# Reading a nanobody interface, edit by edit

The target is an ArnR1-like winged helix-turn-helix domain-containing protein from Archaea.

Target sequence: METRRSKLEIYLEVLKIVKGGTDKPTRIMYQANISWQPLMKILSSMVSQELIEEIDMTSGGRRRDKRTSRIYVITMKGEQVIRYFKGVKDFELKDVNIPL

Starting nanobody, numbered sequentially rather than by an antibody scheme: QVQLQESGGGSVQAGGSLTLSCAASGYTSSIILMGWFRQAPGKENEGVAAIFLIFDIITYADSVKGRFTISRDNAKDTVYLRMNSLKPEDTAIYYCASVSVGRYWRDPRQYWGQGTQVTVSS

Predicted structure:
């Protein structure tokens, strides 16, 4: 296994960043140290699974800019995912906390 | 809230193949992870394979990598474990397990099937 972050670790980092209050996708991208396209796929997946909410801030955003401004906030489901995988650094099955 | 039913176990000779199924019912929209665990006589339960459904992340125990494949059918809330090149040491009771999250409780919930026996003879 390589020493880089696993796919699960990256997903959990993104979720933790949103939990911490970083809601703008460009800021999330910087903090998670990933490219825009992978990030947008992750965020879209998390919204569809209700781990985070996407909030349209167009009414509160820049008025001369017609682009939709979207922010992301964590849900109770998202917090539960974080709690379940707490401490996972290199994802392997033995690190999944599903006790018998 | 969630019920899991395994199927597909049985007896097979070493080198053979089996496919296990785990069908989930009940509040299946809450499921974020499904996986397979096994317990051989006199041994501790060990993880075999899991799929993190919300991201399609798949992981395997080192002992089964390259031989076992986990997959899912989203339309049926079912995961499969295809087991190839089976060895006598794969003999165990195989359990399906799931983890659920929801808006109305704080802690993730775990569910287990009753298990299905896999026996691999030399």
């Amino acid at each position: 296994m390589e020493t880089r972050r696993s796919k699960l670790e990256i997903y959990l980092e993104v979720l933790k960043i949103v939990k911490g209050g970083t809601d703008k996708p460009t800021r999330i991208m910087y903090q998670a140290n990933i490219s825009w396209q992978p990030l947008m796929k992750i965020l879209s997946s998390m919204v569809s699974q209700e781990l985070i909410e996407e909030i349209d801030m167009t009414s509160g955003g820049r008025r001369r800019d017609k682009r939709t401004s979207r922010i992301y906030v964590i849900t109770m489901k998202g917090e539960q995912v974080i709690r379940y995988f707490k401490g996972v650094k290199d994802f392997e099955l033995k690190d999944v906390n599903i006790p018998l | 809230q969630v019920q899991l039913q395994e199927s597909g176990g049985g007896s097979v000779q070493a080198g053979g193949s089996l496919t296990l199924s785990c069908a989930a019912s009940g509040y299946t929209s809450s499921i974020i992870l499904m996986g397979w665990f096994r317990q051989a006589p006199g041994k501790e339960n060990e993880g075999v394979a899991a799929i993190f459904l919300i991201f399609d992340i798949i992981t395997y125990a080192d002992s089964v990598k390259g031989r076992f494949t986990i997959s899912r059918d989203n339309a049926k809330d079912t995961v499969y474990l295809r087991m190839n090149s089976l060895k006598p040491e794969d003999t165990a009771i195989y359990y399906c397990a799931s983890v659920s999250v929801g808006r109305y409780w704080r802690d993730p919930r775990q569910y287990w099937g009753q298990g299905t026996q896999v026996t691999v003879s030399s």

Every structure and binding outcome here comes from prediction, and nothing has been measured.

## Trial 1: T59Y

T59Y is predicted to leave the stability of the complex about unchanged. In the binder's CDR2, Thr59 rests against target Phe91 and Leu93, whereas tyrosine only grazes Leu8 and Leu93. The larger ring finds no firmer seat, and the starting design remains the current lead.

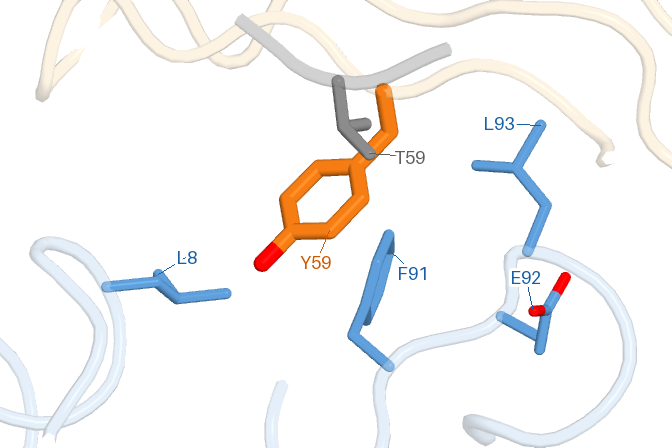
T59Y near target Leu8, Phe91, Glu92 and Leu93, with the old side chain gray, the new one orange and the target's residues blue. The close-ups each come from a single predicted structure, whose polar contacts are dashed; the text goes by what most predictions agree on, which may be fewer bonds.

## Trial 2: S100L

S100L, in CDR3, makes no appreciable difference to predicted stability. Serine and leucine alike only brush target Gln80, so the added hydrophobic bulk has little to bury itself against.

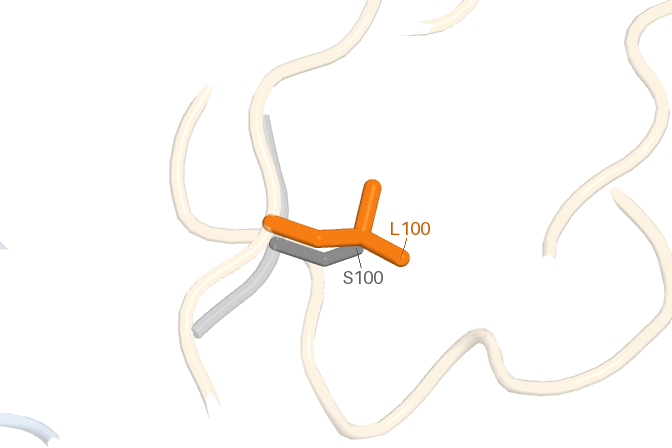
S100L, with no target residue near enough to appear.

## Trial 3: S100V

With S100V, the complex is predicted to be about as stable as the current lead's. Valine loses even serine's faint contact with target Gln80, suggesting that this binder position lies at the margin of the interface.

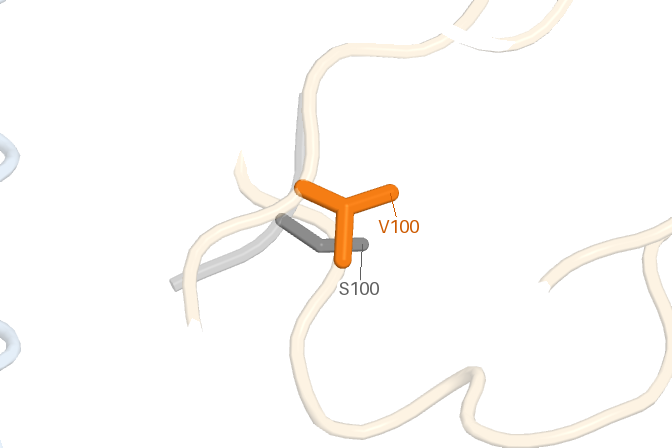
S100V, with no target residue within drawing range.

## Trial 4: T59L

T59L is predicted to be roughly neutral. Leucine gives up threonine's contacts with target Phe91 and Leu93 and forms no lasting replacement. Since tyrosine is also tolerated, the binder seems to depend little on those contacts.

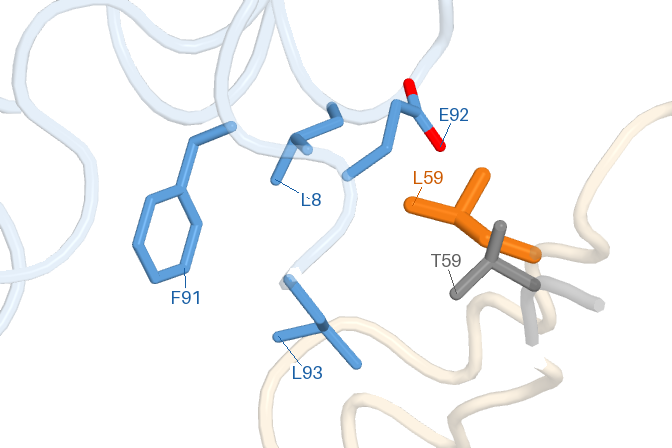
T59L beside target Leu8, Phe91, Glu92 and Leu93.

## Trial 5: I32K

I32K is predicted to destabilize the complex severely, and the variant cannot be placed reliably on the target. Binder Ile32, in CDR1, makes only slight contact with target Val81. Lysine may bring a charge into hydrophobic surroundings, where shedding water is costly, or it may disturb the binder's loops. Without a dependable structure both explanations are tentative, and isoleucine stays.

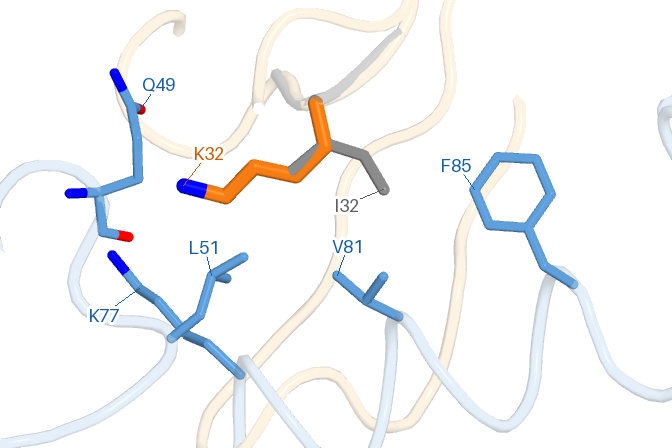
I32K laid onto the earlier design's pose, near target Gln49, Leu51, Lys77, Val81 and Phe85.

## Trial 6: R106N

Predicted stability holds about level with R106N. The binder's Arg106, in CDR3, forms a backbone hydrogen bond to target Arg83 while placing like charges close together. Asparagine keeps the bond and removes that pairing, but binder Trp105 loses its side-chain hydrogen bond to target Gln80.

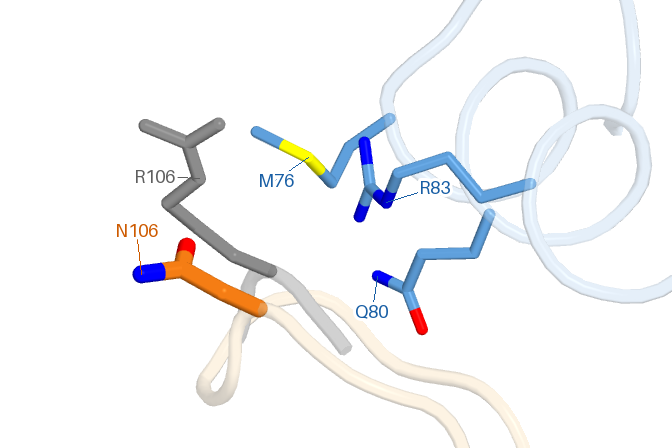
R106N with target Met76, Gln80 and Arg83.

## Trial 7: R106T

R106T is also predicted to have little effect on the complex. Threonine preserves the backbone bond to target Arg83, this time with no losses elsewhere. The repulsion between the arginines is therefore probably weak, perhaps screened by water.

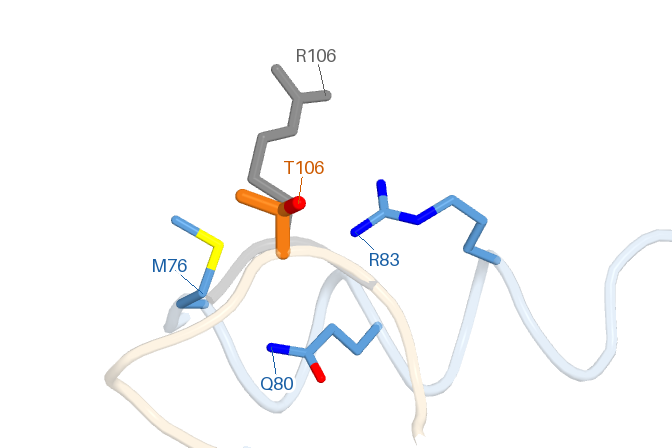
R106T alongside target Met76, Gln80 and Arg83.

## Trial 8: I54L

I54L is predicted neither to stabilize nor to destabilize the complex appreciably. Binder Ile54, in CDR2, lies against target Gln49 and Val81. Leucine trades Val81 for Leu51 and adds a backbone hydrogen bond to Gln49. The two hydrophobic isomers appear to fit differently but comparably well.

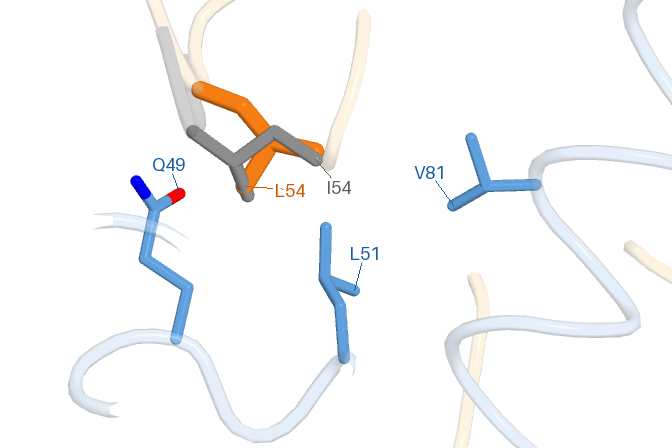
I54L among target Gln49, Leu51 and Val81.

## Trial 9: F52Y

For F52Y, predicted stability stays close to that of the current lead. This CDR2 ring keeps its contact with target Phe85 and also reaches Leu8, while binder Ile54 slips away from target Gln49 and other contacts shift. The hydroxyl seems to be accommodated without benefit. The current lead is still the starting design.

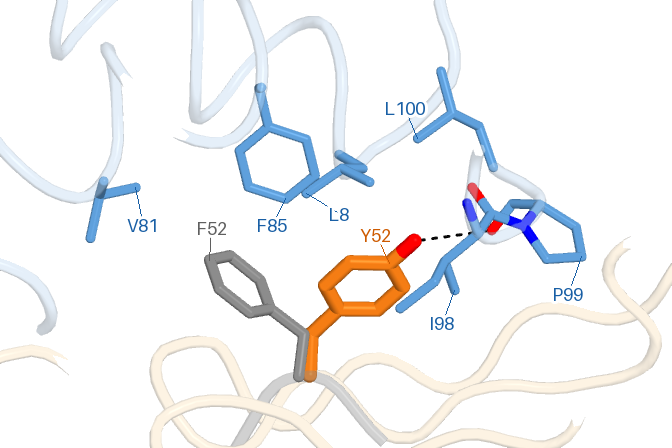
F52Y near target Leu8, Val81, Phe85, Ile98, Pro99 and Leu100.

## Trial 10: G102S

G102S is predicted to stabilize the complex and becomes the current lead. Glycine and serine at this CDR3 position both hydrogen-bond to target Gln80 through the backbone, so the contacts do not explain the gain. Serine allows fewer backbone conformations than glycine and may help hold the loop in its bound shape.

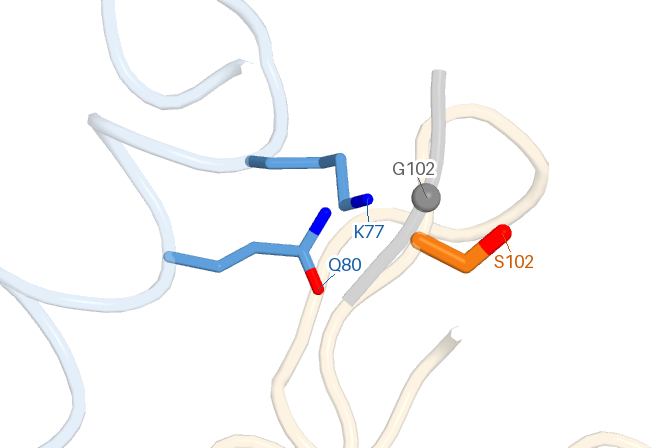
G102S next to target Lys77 and Gln80.

## Trial 11: F55L

F55L is predicted to stabilize the complex, and it joins G102S in the current lead. The binder's Phe55, in CDR2, contacts target Leu8, Tyr11, Met46 and Leu51. Leucine keeps Leu8 and Tyr11, releases the others and reaches Lys7.

Meanwhile, binder Ile54 gains target Tyr11, binder Ile57 exchanges target Lys7 for Phe91, and binder Leu33 meets target Val96. A smaller hydrophobic side chain may let its neighbors settle more snugly.

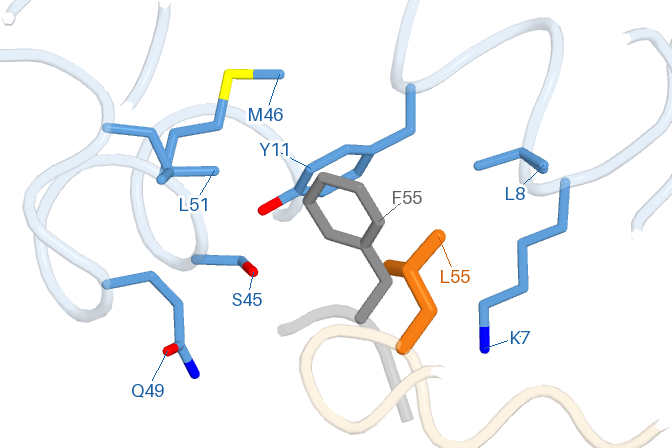
F55L amid target Lys7, Leu8, Tyr11, Met46 and Leu51.

## Trial 12: D107F

D107F leaves predicted stability essentially where it is. The salt bridge from binder Asp107, in CDR3, to target Arg83 gives way to a ring lying against that arginine. Aromatic faces can associate favorably with arginine, which may make up for the lost ion pair.

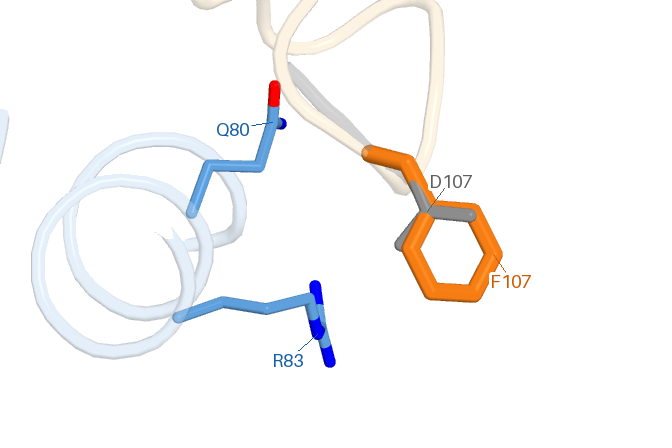
D107F by target Gln80 and Arg83.

## Trial 13: F52G

F52G is predicted to destabilize the complex greatly, leaving no trustworthy bound arrangement. In the current lead, binder Phe52 nestles among target Leu8, Phe85 and Phe91. Glycine has no side chain to fill that space and may also loosen CDR2. Given that tyrosine is tolerated, a large ring here probably anchors the interface.

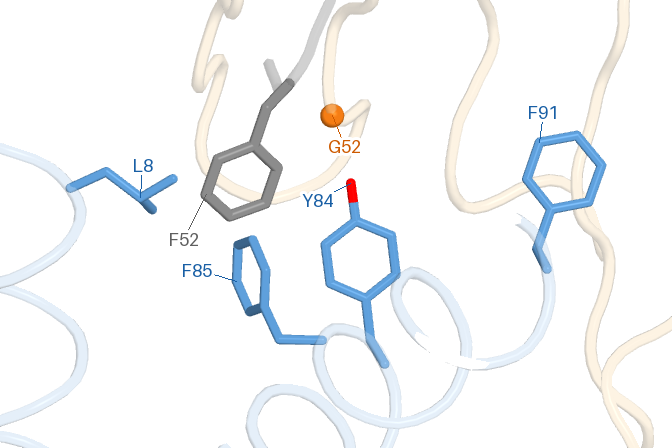
F52G with target Leu8, Tyr84, Phe85 and Phe91.

## Trial 14: V99T

V99T is predicted to make little difference to the complex. At this CDR3 position, threonine retains valine's contact with target Tyr84 and adds a hydrogen bond to it. The side chains are similar in shape, and the new bond may merely repay the cost of taking a hydroxyl out of water.

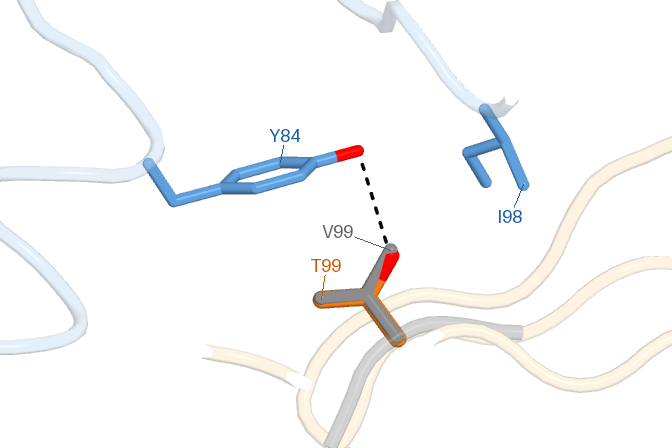
V99T near target Tyr84 and Ile98.

## Trial 15: R103H

The complex is predicted to be similarly stable with R103H. In the current lead, this CDR3 arginine only skims target Met76 and Lys77, and histidine does the same. Its length and charge appear to matter little here.

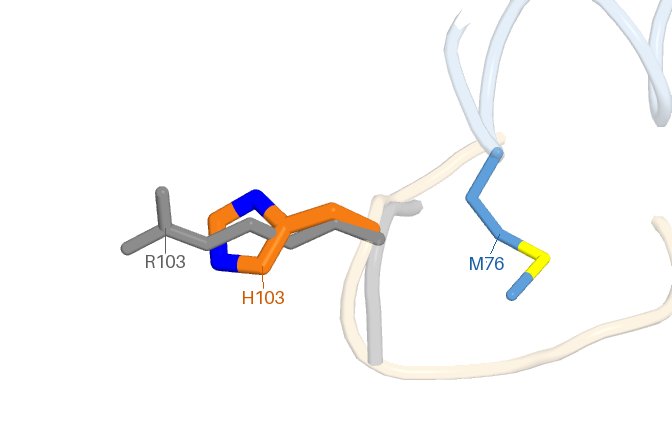
R103H close to target Met76.

## Trial 16: Q110Y

Q110Y is predicted to stabilize the complex and is carried into the current lead alongside G102S and F55L. Binder Gln110, in CDR3, contacts target Ile98, while tyrosine extends across Tyr84, Ile98 and Pro99. Its broad ring probably covers this largely nonpolar surface better than an amide can, bridging a target helix and the C-terminal loop.

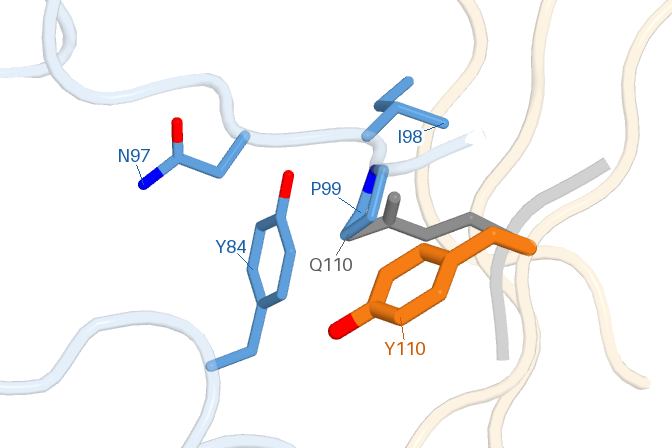
Q110Y against target Tyr84, Asn97, Ile98 and Pro99.

## Trial 17: I57V

I57V has a negligible effect on predicted stability. Shortening this CDR2 side chain loses target Leu8 but keeps Phe91, and binder Leu33 picks up target Phe85. The surrounding hydrophobic cluster seems able to absorb a small trim.

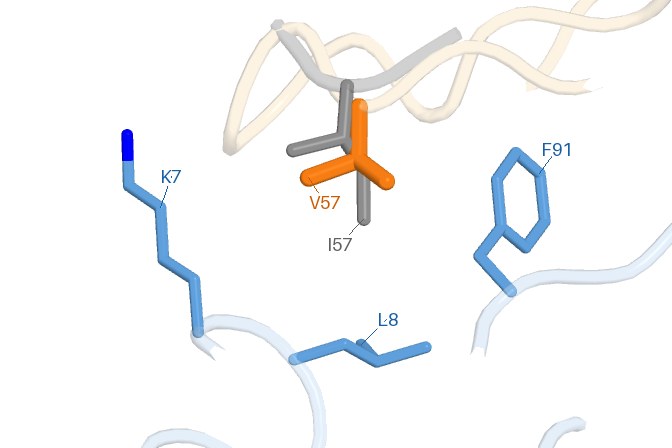
I57V beside target Lys7, Leu8 and Phe91.

## Trial 18: W105G

W105G is predicted to leave the complex about as stable as before. Binder Trp105, in CDR3, hydrogen-bonds to target Gln80 through both its backbone and its side chain. Glycine keeps the backbone bond, and binder Val101 gains contact with target Val81. Despite its size, the indole appears dispensable.

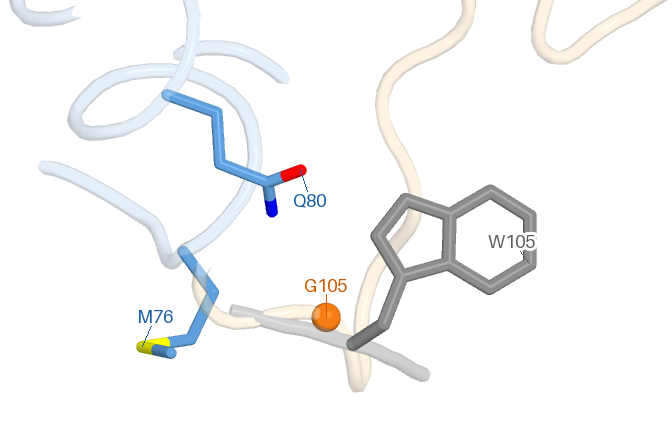
W105G near target Met76 and Gln80.

## Trial 19: Y111S

Y111S brings no clear change in predicted stability. Binder Tyr111, in CDR3, has only a glancing contact with target Ile98, and serine has no persistent one. Unlike the ring at binder position 110, this one seems to contribute little, and the current lead stands.

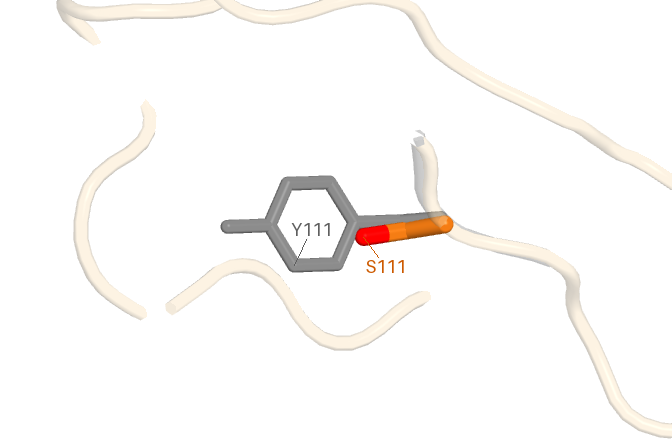
Y111S, with no target residue close enough to show.

## The resulting design

The best design combines G102S, F55L and Q110Y. Its interface is modelled with confidence, and its complex is predicted to be far more stable than the starting one.

Final sequence: QVQLQESGGGSVQAGGSLTLSCAASGYTSSIILMGWFRQAPGKENEGVAAIFLILDIITYADSVKGRFTISRDNAKDTVYLRMNSLKPEDTAIYYCASVSVSRYWRDPRYYWGQGTQVTVSS

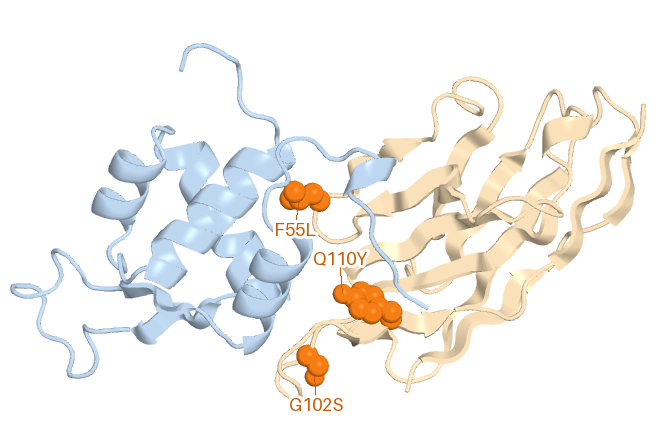
The whole final complex, with the target pale blue, the binder pale orange and the side chains that differ from the start as orange spheres.

## What this target wants from a binder

The predictions favor a hydrophobic CDR2 against target Leu8, Tyr11, Phe85 and Phe91. Binder position 52 suits an aromatic ring, and position 55 does better with leucine than phenylalanine. Positions 54 and 57 accept modest changes of aliphatic shape.

Across target Tyr84, Ile98 and Pro99, the predictions favor tyrosine at binder position 110. Binder framework residues Phe37 and Trp112 also contact target Ile98, although their importance is untested.

Along target Gln80 and Arg83, binder positions 102, 105 and 106 supply backbone hydrogen bonds that survive each substitution tried there. Serine is preferred to glycine at 102, while the side chains at 105 and 106 appear replaceable. Binder position 107 can meet target Arg83 with either aspartate or phenylalanine.

The predictions argue most strongly against stripping the ring from binder position 52 or putting lysine at position 32. They show no reward for extra bulk at binder positions 59 and 100, or for simply adding a hydrogen bond at 54 or 99.